A glutamate near the end of the chain stands out on this face of the bacterial small ribosomal subunit protein bS16. It sits in a helix beside a lysine, in a site that mixes acidic, basic and hydrophobic side chains. The binder is a nanobody of 126 residues. Every structure and binding effect described here is computed, and none is measured.

Target sequence: MVKIKLRRMGKKKEPSFRLIVIDGRKQPKSSYIESLGYYNPRSEKENLSVDMERLEYWLRNGAQPTESVKNLINKLKSKEVTQ

Starting nanobody: QVQLVESGGGLVQAGGSLRLSCAVSGRTFSSAPMGWFRQAPGKEREFVAGINYRGTRTYVADSAKGRFTISRDNAKNSVYLQMDSLKPEDTALYYCAATNNVLVRLEDIGKAETYWGQGTQVTVSS

In silico complex, binder last:
């Protein structure tokens, strides 16, 4: 089963995350299938840098986002529908 | 690396039209909000229009509303500015702009980490 998850990269007070596609059957520290981008929640302007075409490709093909990734996706959808 | 190359500027009479193009290179750029800015001599660079990564939402500055239309073609990695009913006060150097941050508001593109082109000159004669 393929998962989409945030992998922590930053320090405790300044967390930074890599958005990755990984085989859910492998060990947590295993190499990932693809890096989709990064997310910095604590910057002055919340910064999400993501390859949206690759994210949408994996979602269409059955990859399972973790809860944190679902929350980011919902945030993106909210910005797309707000006028 | 992200590179932006503007084209389509030129000299046009008032009331005329121009279409600006911005060719974009970069793996993530079909995911980037994009904008057009302009800078007249002696003035600050100002926002003209912005478009989200899908092309489904746009913002146009009040000075250009109803006259300018921003669009994009992600298959060609290009962003366009259709300028109609041009006025002499539209004379400026027009810049294409992009950000990697998909959460940025369209009007804030130039305030975040922003990549800029070199600009294309638009001159509107009276």
């Amino acid at each position: 089963m393929v998962k989409i998850k945030l992998r922590r990269m930053g320090k405790k007070k300044e967390p930074s995350f890599r958005l990755i596609v990984i085989d859910g059957r492998k060990q947590p520290k295993s190499s990932y299938i693809e890096s989709l981008g990064y997310y910095n929640p604590r910057s002055e302007k919340e910064n999400l840098s993501v390859d949206m075409e690759r994210l949408e490709y994996w979602l269409r093909n059955g990859a399972q986002p973790t809860e944190s990734v679902k929350n980011l996706i919902n945030k993106l959808k909210s910005k797309e529908v707000t006028q | 690396q992200v590179q932006l190359v503007e084209s389509g500027g030129g000299l046009v009479q008032a009331g005329g039209s121009l279409r600006l193009s911005c060719a974009v290179s970069g793996r993530t750029f079909s995911s980037a909000p994009m904008g057009w800015f302009r800078q007249a001599p002696g003035k600050e660079r100002e926002f003209v229009a912005g478009i989200n990564y899908r092309g489904t939402r746009t913002y146009v500055a009040d000075s250009a509303k109803g006259r300018f239309t921003i669009s994009r073609d992600n298959a060609k990695n290009s962003v366009y500015l259709q300028m109609d009913s041009l006025k002499p006060e539209d004379t400026a150097l027009y810049y294409c702009a992009a950000t990697n941050n998909v959460l940025v508001r369209l009007e804030d593109i130039g305030k975040a980490e922003t990549y800029w082109g070199q600009g294309t000159q638009v001159t509107v004669s009276s």

Numbering runs sequentially along each chain, without an antibody scheme. That glutamate is the target's E80. In the starting model it meets Y53 and R54 of the binder's CDR2, while CDR1 lies against target residues V50 to E53, and CDR3 reaches the strand around L48 and the helix bearing L76. Each step mutates the binder and compares the result with the parent sequence, the best design so far.

What is your verdict on R54L, N100G and L103I together: a help, a hindrance, or neither? A predicted hindrance. In the parent, R54 forms salt bridges with the target's E56 and E80, N100 grazes the strand, and L103 packs against target residues E46, L48, K75, L76 and K79. The variant cannot be placed reliably. Losing the positive charge is a plausible cause, but the mutations cannot be judged separately.

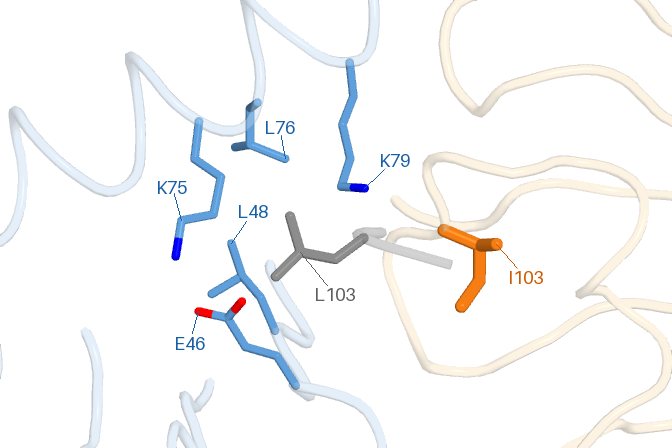
L103I is laid onto the parent's pose near L48, K75 and L76, with the old side chain gray, the new one orange and target residues blue. Dashes in these pictures mark polar contacts in a single prediction; some don't hold up in repeat predictions, and the text doesn't count them.

Is the R27Y and L103Y variant a poorer binder than the parent sequence? Yes, it is predicted to be poorer. R27, in CDR1, only brushes the target's D51, whereas L103 is closely surrounded. No dependable pose emerges. Tyrosine may be too bulky for the leucine's place, though R27Y could contribute.

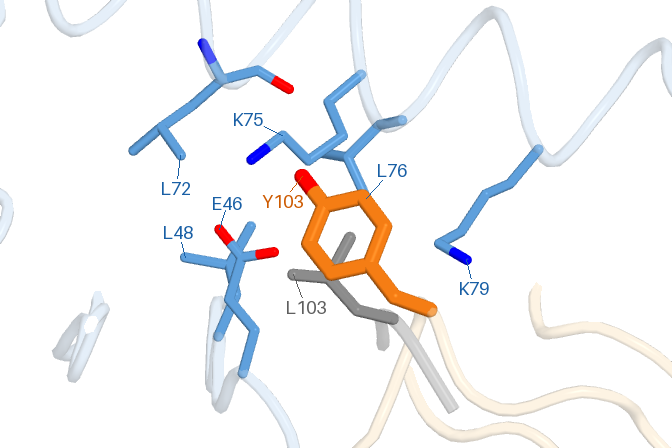
L103Y is laid onto the parent's pose beside the target's L48, L72, K75 and L76.

Suppose you need a binder at least as good as the parent. Does Y53L clear that bar? Yes, it is predicted to match it. The tyrosine packs on the target's M52 and hydrogen-bonds to E80. Leucine packs on E80 and bonds to it through its backbone, while the binder's N52 also engages E80 and its T28 meets the target's E53. The tyrosine hydroxyl thus seems replaceable, but a tie leaves the parent in place.

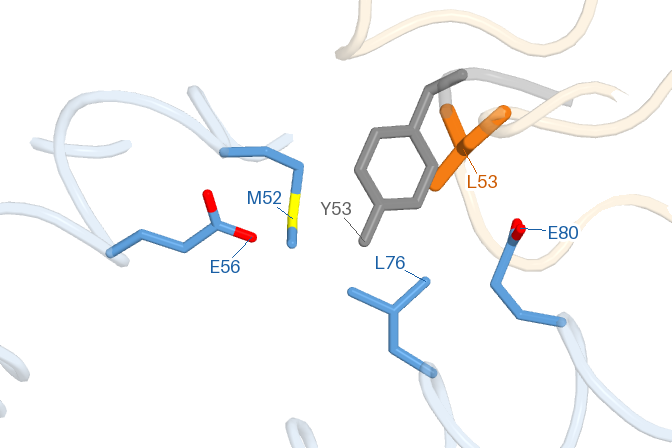
Y53L is shown with the target's M52, E56, L76 and E80.

If the parent acquires R57K, which way does binding move? Probably nowhere, according to the prediction. This CDR2 arginine lightly touches the target's E80 and T82. Lysine hydrogen-bonds to the backbone of V81 and Q83 and packs on Q83, and the binder's Y53 gains a bond to the target's E56. Either long, positive side chain appears to suit the end of the target chain, and arginine stays.

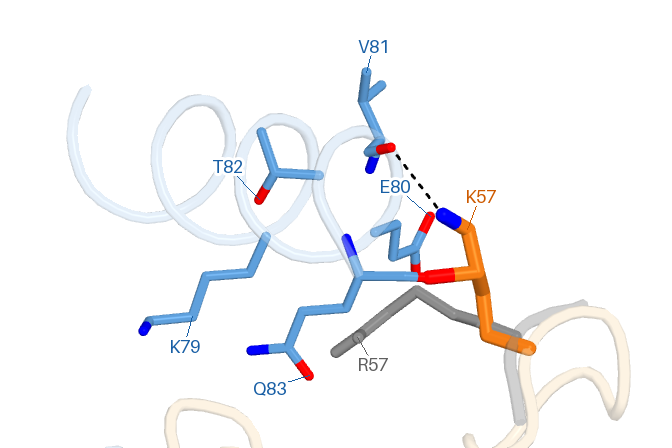
R57K is shown beside target residues K79 to Q83.

Would you call R105D a help, a hindrance, or neither? A help, in the model. The CDR3 arginine has no lasting contact, whereas aspartate forms a salt bridge with the target's K79. Reversing the charge probably turns an unfavorable neighbor of that lysine into a partner. The binder's V102 also gains packing on the target's V50, and its E113 bonds to the target's Y38. R105D joins the parent sequence.

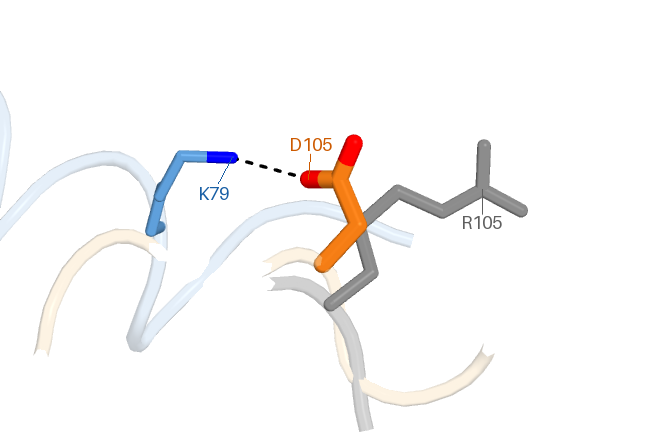
R105D is shown with the target's K79.

Does the R54E variant bind more poorly than this new parent? Yes, its predicted binding is far poorer. R54 pairs with the target's E56 and E80 and packs on E80. With glutamate, the model finds no convincing arrangement. An acid placed between these acids would be expected to replace attraction with repulsion.

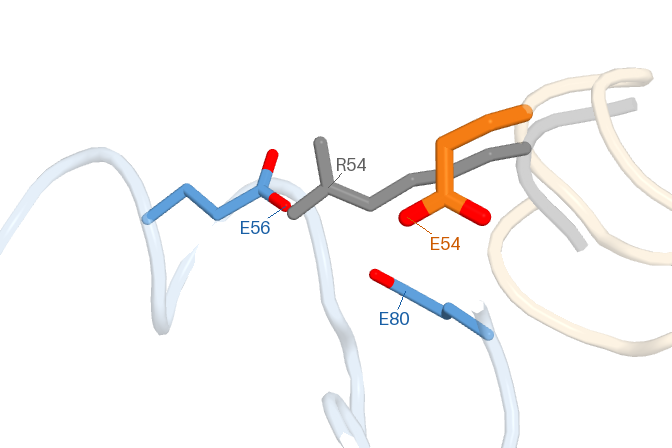
R54E is laid onto the parent's pose next to the target's E56 and E80.

Does L103D meet the standard set by the parent? No, it is predicted to fall far short. L103 rests against the target's L48 and L76 and against E46 and K75, while its backbone bonds to K79. The aspartate variant has no trustworthy pose. Despite the nearby lysines, this spot seems to need a hydrophobic group, and burying a carboxylate carries a high cost in lost hydration.

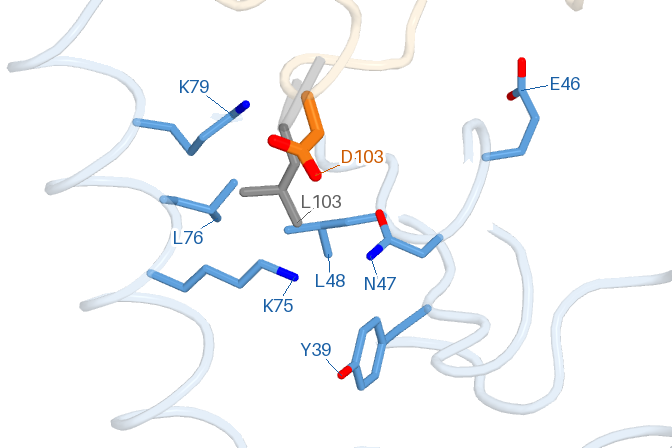
L103D is shown among target residues including E46, L48, K75, L76 and K79.

Where would binding go with L103F? Sharply downward, the model suggests. Phenylalanine keeps the hydrophobic character of the leucine that lies between the target's L48 and L76, yet its pose is also uncertain. Shape probably matters as well, since a rigid ring may not fit where a smaller, branched chain does. That reading agrees with the earlier variant containing tyrosine here.

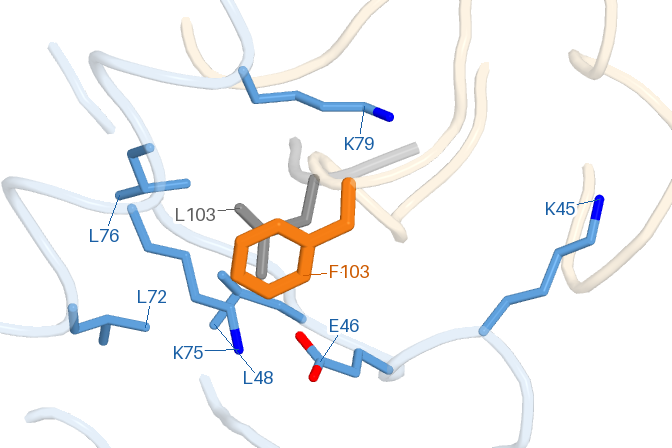
L103F is shown with the target's L48, L72, K75, L76 and K79.

How would you judge Y53R, N100T and D105A as a set? As a hindrance to predicted binding. R53 keeps the packing on the target's M52 and forms salt bridges with E56 and E80, but leaves L76. T100 gains a hydrogen bond to the target's S49. A105 merely brushes Q83, so the salt bridge to K79 disappears, as does the bond from L103's backbone to that lysine. The binder's R57 shifts toward the target's V81 and Q83. The losses around K79 may outweigh the new polar contacts, though no mutation is isolated.

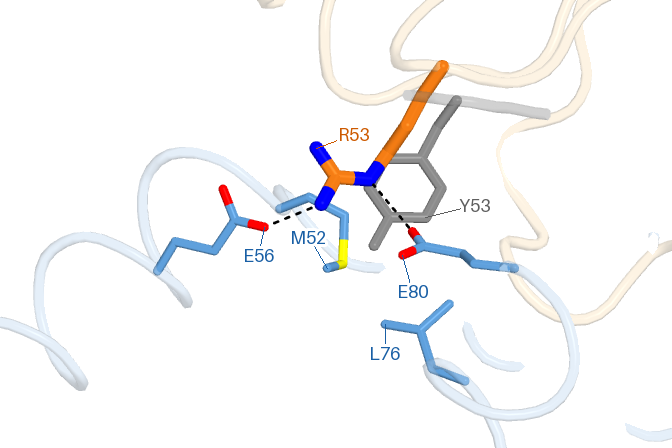
Y53R is shown with the target's M52, E56, L76 and E80.

Is the R57E variant a weaker binder than the parent? Yes, much weaker by prediction. In this parent, R57 hydrogen-bonds to the backbone of the target's K79 and T82 and packs on E80. Glutamate yields no reliable complex. It cannot donate bonds to backbone carbonyls and brings negative charge close to E80, which could explain why lysine is tolerated here and glutamate is not.

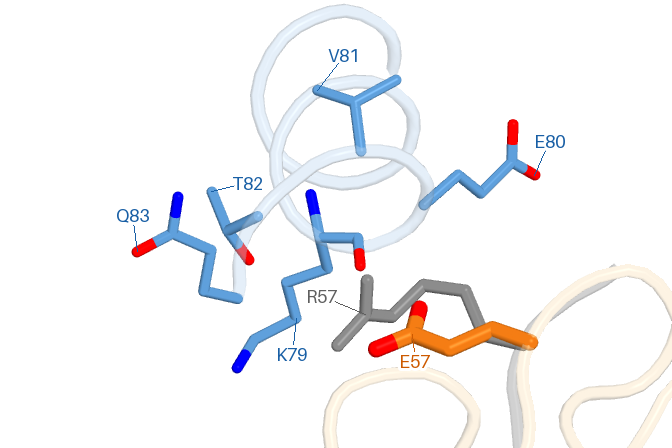
R57E is laid onto the parent's pose beside target residues K79 to Q83.

Can Y53H with D108A at least equal the parent? No, the pair is computed to fall short. Histidine retains the tyrosine's packing on the target's M52 and L76 and its bond to E80, and also packs on E80. Alanine gives up the salt bridge from CDR3's D108 to the target's K45, and the binder's E113 loses its bond to the target's Y38. The contacts point toward D108A as the cost, but it is not tested alone.

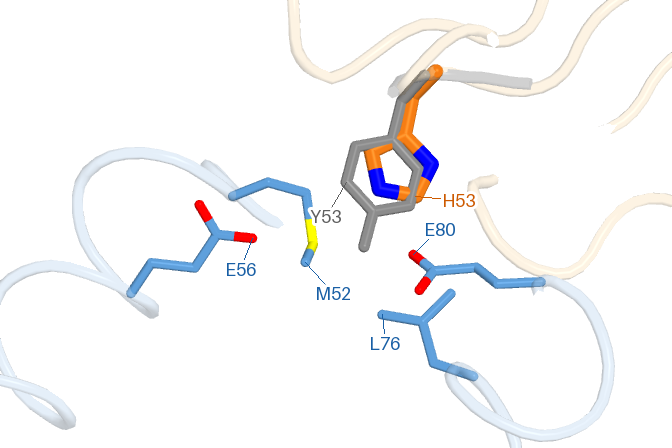
Y53H is shown near the target's M52, L76 and E80.

If the parent takes on P33R and V102L, which direction does binding move? Upward, as modelled. P33, in CDR1, has no steady partner, while arginine forms a salt bridge with the target's E80 and bonds to the backbone of K79 and Q83. L102 preserves valine's backbone pairing with the target's L48 and its contact with L76, but packs on M52 in place of L48 and V50. The binder's N52 now engages E80, as R54 and R57 release it. Both an added positive charge and a longer hydrophobic chain plausibly suit this surface, and the mutations are carried forward together.

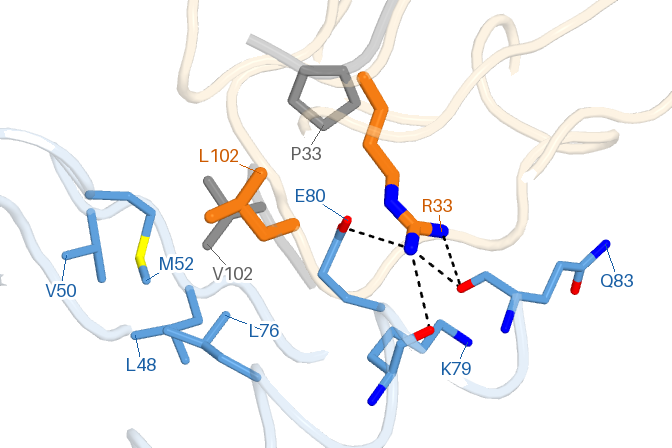
V102L and P33R are shown with target residues including L48, M52, L76 and E80.

Is L102K a help, a hindrance, or neither? The prediction makes it a hindrance. Lysine keeps the backbone pairing with the target's L48 and the packing on M52 and L76, and adds a bond to the backbone of V50. The binder's R57 gains packing on the target's V81, but its S31 loses the bond to V50 and its S30 no longer packs on the target's E53. A charge in this hydrophobic patch probably costs more than the new bond repays.

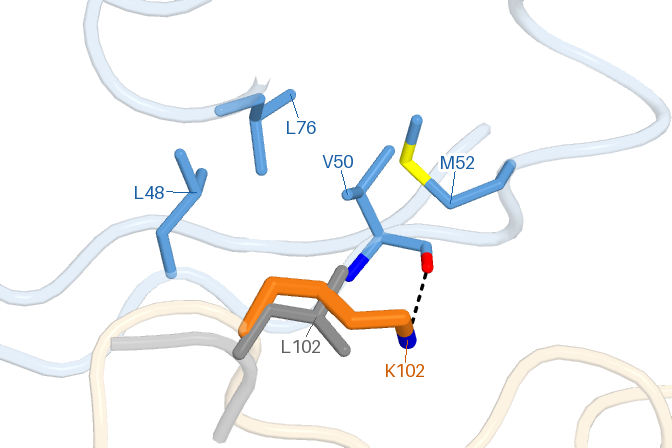
L102K is shown with the target's L48, V50, M52 and L76.

Do N100L, N101D and L103I make a poorer binder than the parent? Yes, a far poorer one is predicted. N100 hardly meets the target, but N101 bonds to the backbone of the target's E46 and L48 and packs on N47. No pose is well supported after the change. Aspartate lacks asparagine's donor group, and isoleucine branches closer to the backbone than leucine. Either could disturb CDR3, and an effect of N100L is not excluded.

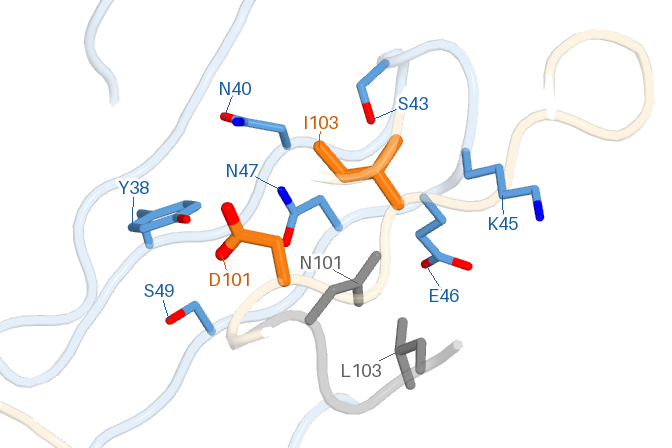
L103I and N101D are laid onto the parent's pose near the target's K45, E46, N47 and S49.

Does the variant with F29T, Y53W and E113Q reach the parent's level? Yes, and it is predicted to surpass it. Position 29 has no steady contact before or after. Tryptophan packs on the target's M52 and E80, as tyrosine does, and Q113 only skims the target's N47. The binder's S30 loses contact with the target's E53, and its N52 loses a bond to E80's backbone. The larger ring may cover the surface better, but the contacts do not explain the gain. All three mutations enter the parent sequence.

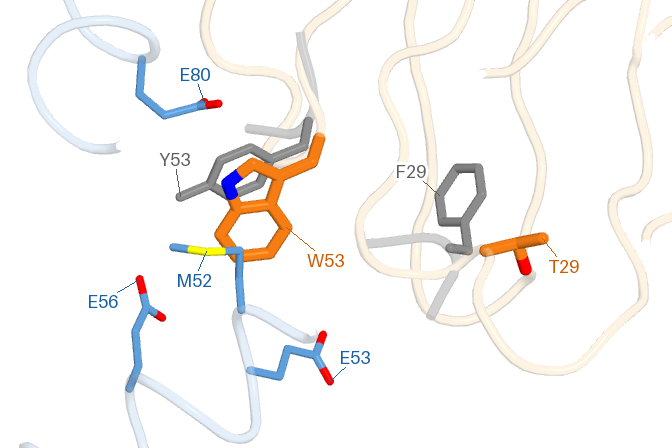
Y53W and F29T are shown with the target's M52, E53, E56 and E80.

What happens to binding if the parent acquires S31D? It is expected to drop steeply. This CDR1 serine bonds to the backbone of the target's V50 and M52 and packs on D51 and M52. The aspartate variant cannot be positioned with confidence. Its larger, charged side chain probably disrupts that close fit and is repelled by the target's D51 and E53.

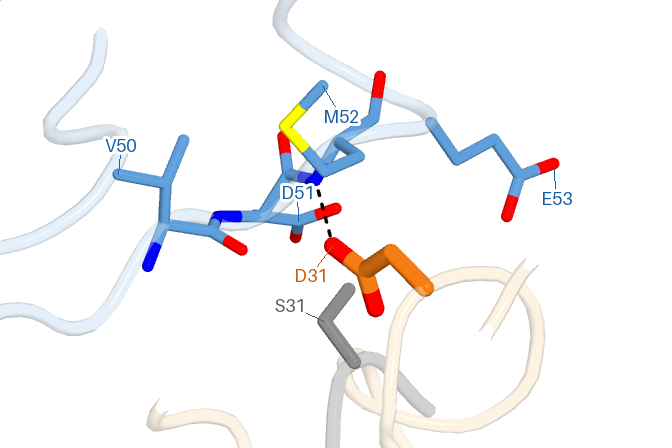
S31D is laid onto the parent's pose beside target residues V50 to E53.

What is your verdict on R33A with N100Q? Neither help nor hindrance, by prediction. Alanine gives up arginine's contacts with the target's K79, E80 and Q83, and the binder's N52 also leaves E80. Q100 remains as peripheral as asparagine. Meanwhile the binder's W53 bonds to E80, its S30 to the target's S49, and its S31 pairs backbones with V50. These gains may compensate, suggesting that R33 is dispensable in this setting. The parent is retained.

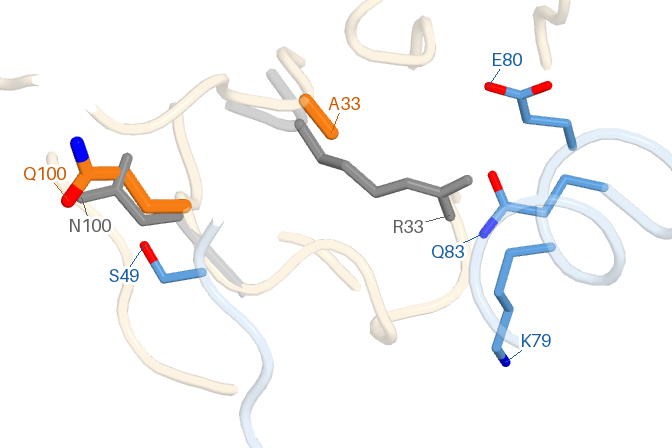
R33A and N100Q are shown with the target's S49, K79, E80 and Q83.

The best design overall carries F29T, P33R, Y53W, V102L, R105D and E113Q. It has a confidently modelled interface and is predicted to bind far better than the starting nanobody.

Final sequence: QVQLVESGGGLVQAGGSLRLSCAVSGRTTSSARMGWFRQAPGKEREFVAGINWRGTRTYVADSAKGRFTISRDNAKNSVYLQMDSLKPEDTALYYCAATNNLLVDLEDIGKAQTYWGQGTQVTVSS

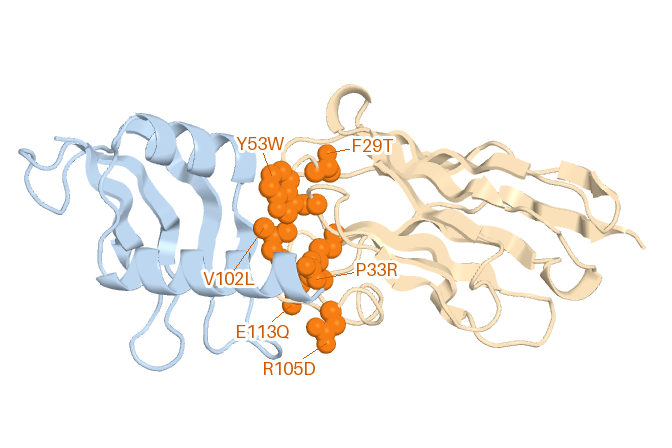
The final complex shows the target in pale blue and the binder in pale orange, with side chains that differ from the start as orange spheres.

For this target, the predictions favor a CDR3 that follows the strand and fills the hydrophobic surface around the target's L48, M52 and L76. That means asparagine at binder position 101 for backbone bonding, an uncharged hydrophobic residue at 102, and leucine at 103. They favor aspartate at 105 opposite the target's K79 and, less certainly, at 108 near K45. On the acidic side they favor a small serine at 31, arginine at 54 facing the target's E56, and arginine or lysine at 57. Position 53 is more permissive, with tryptophan in the best design. The mutations they most clearly disfavor are acids at 31, 54, 57 or 103, an aromatic ring at 103, and lysine at 102.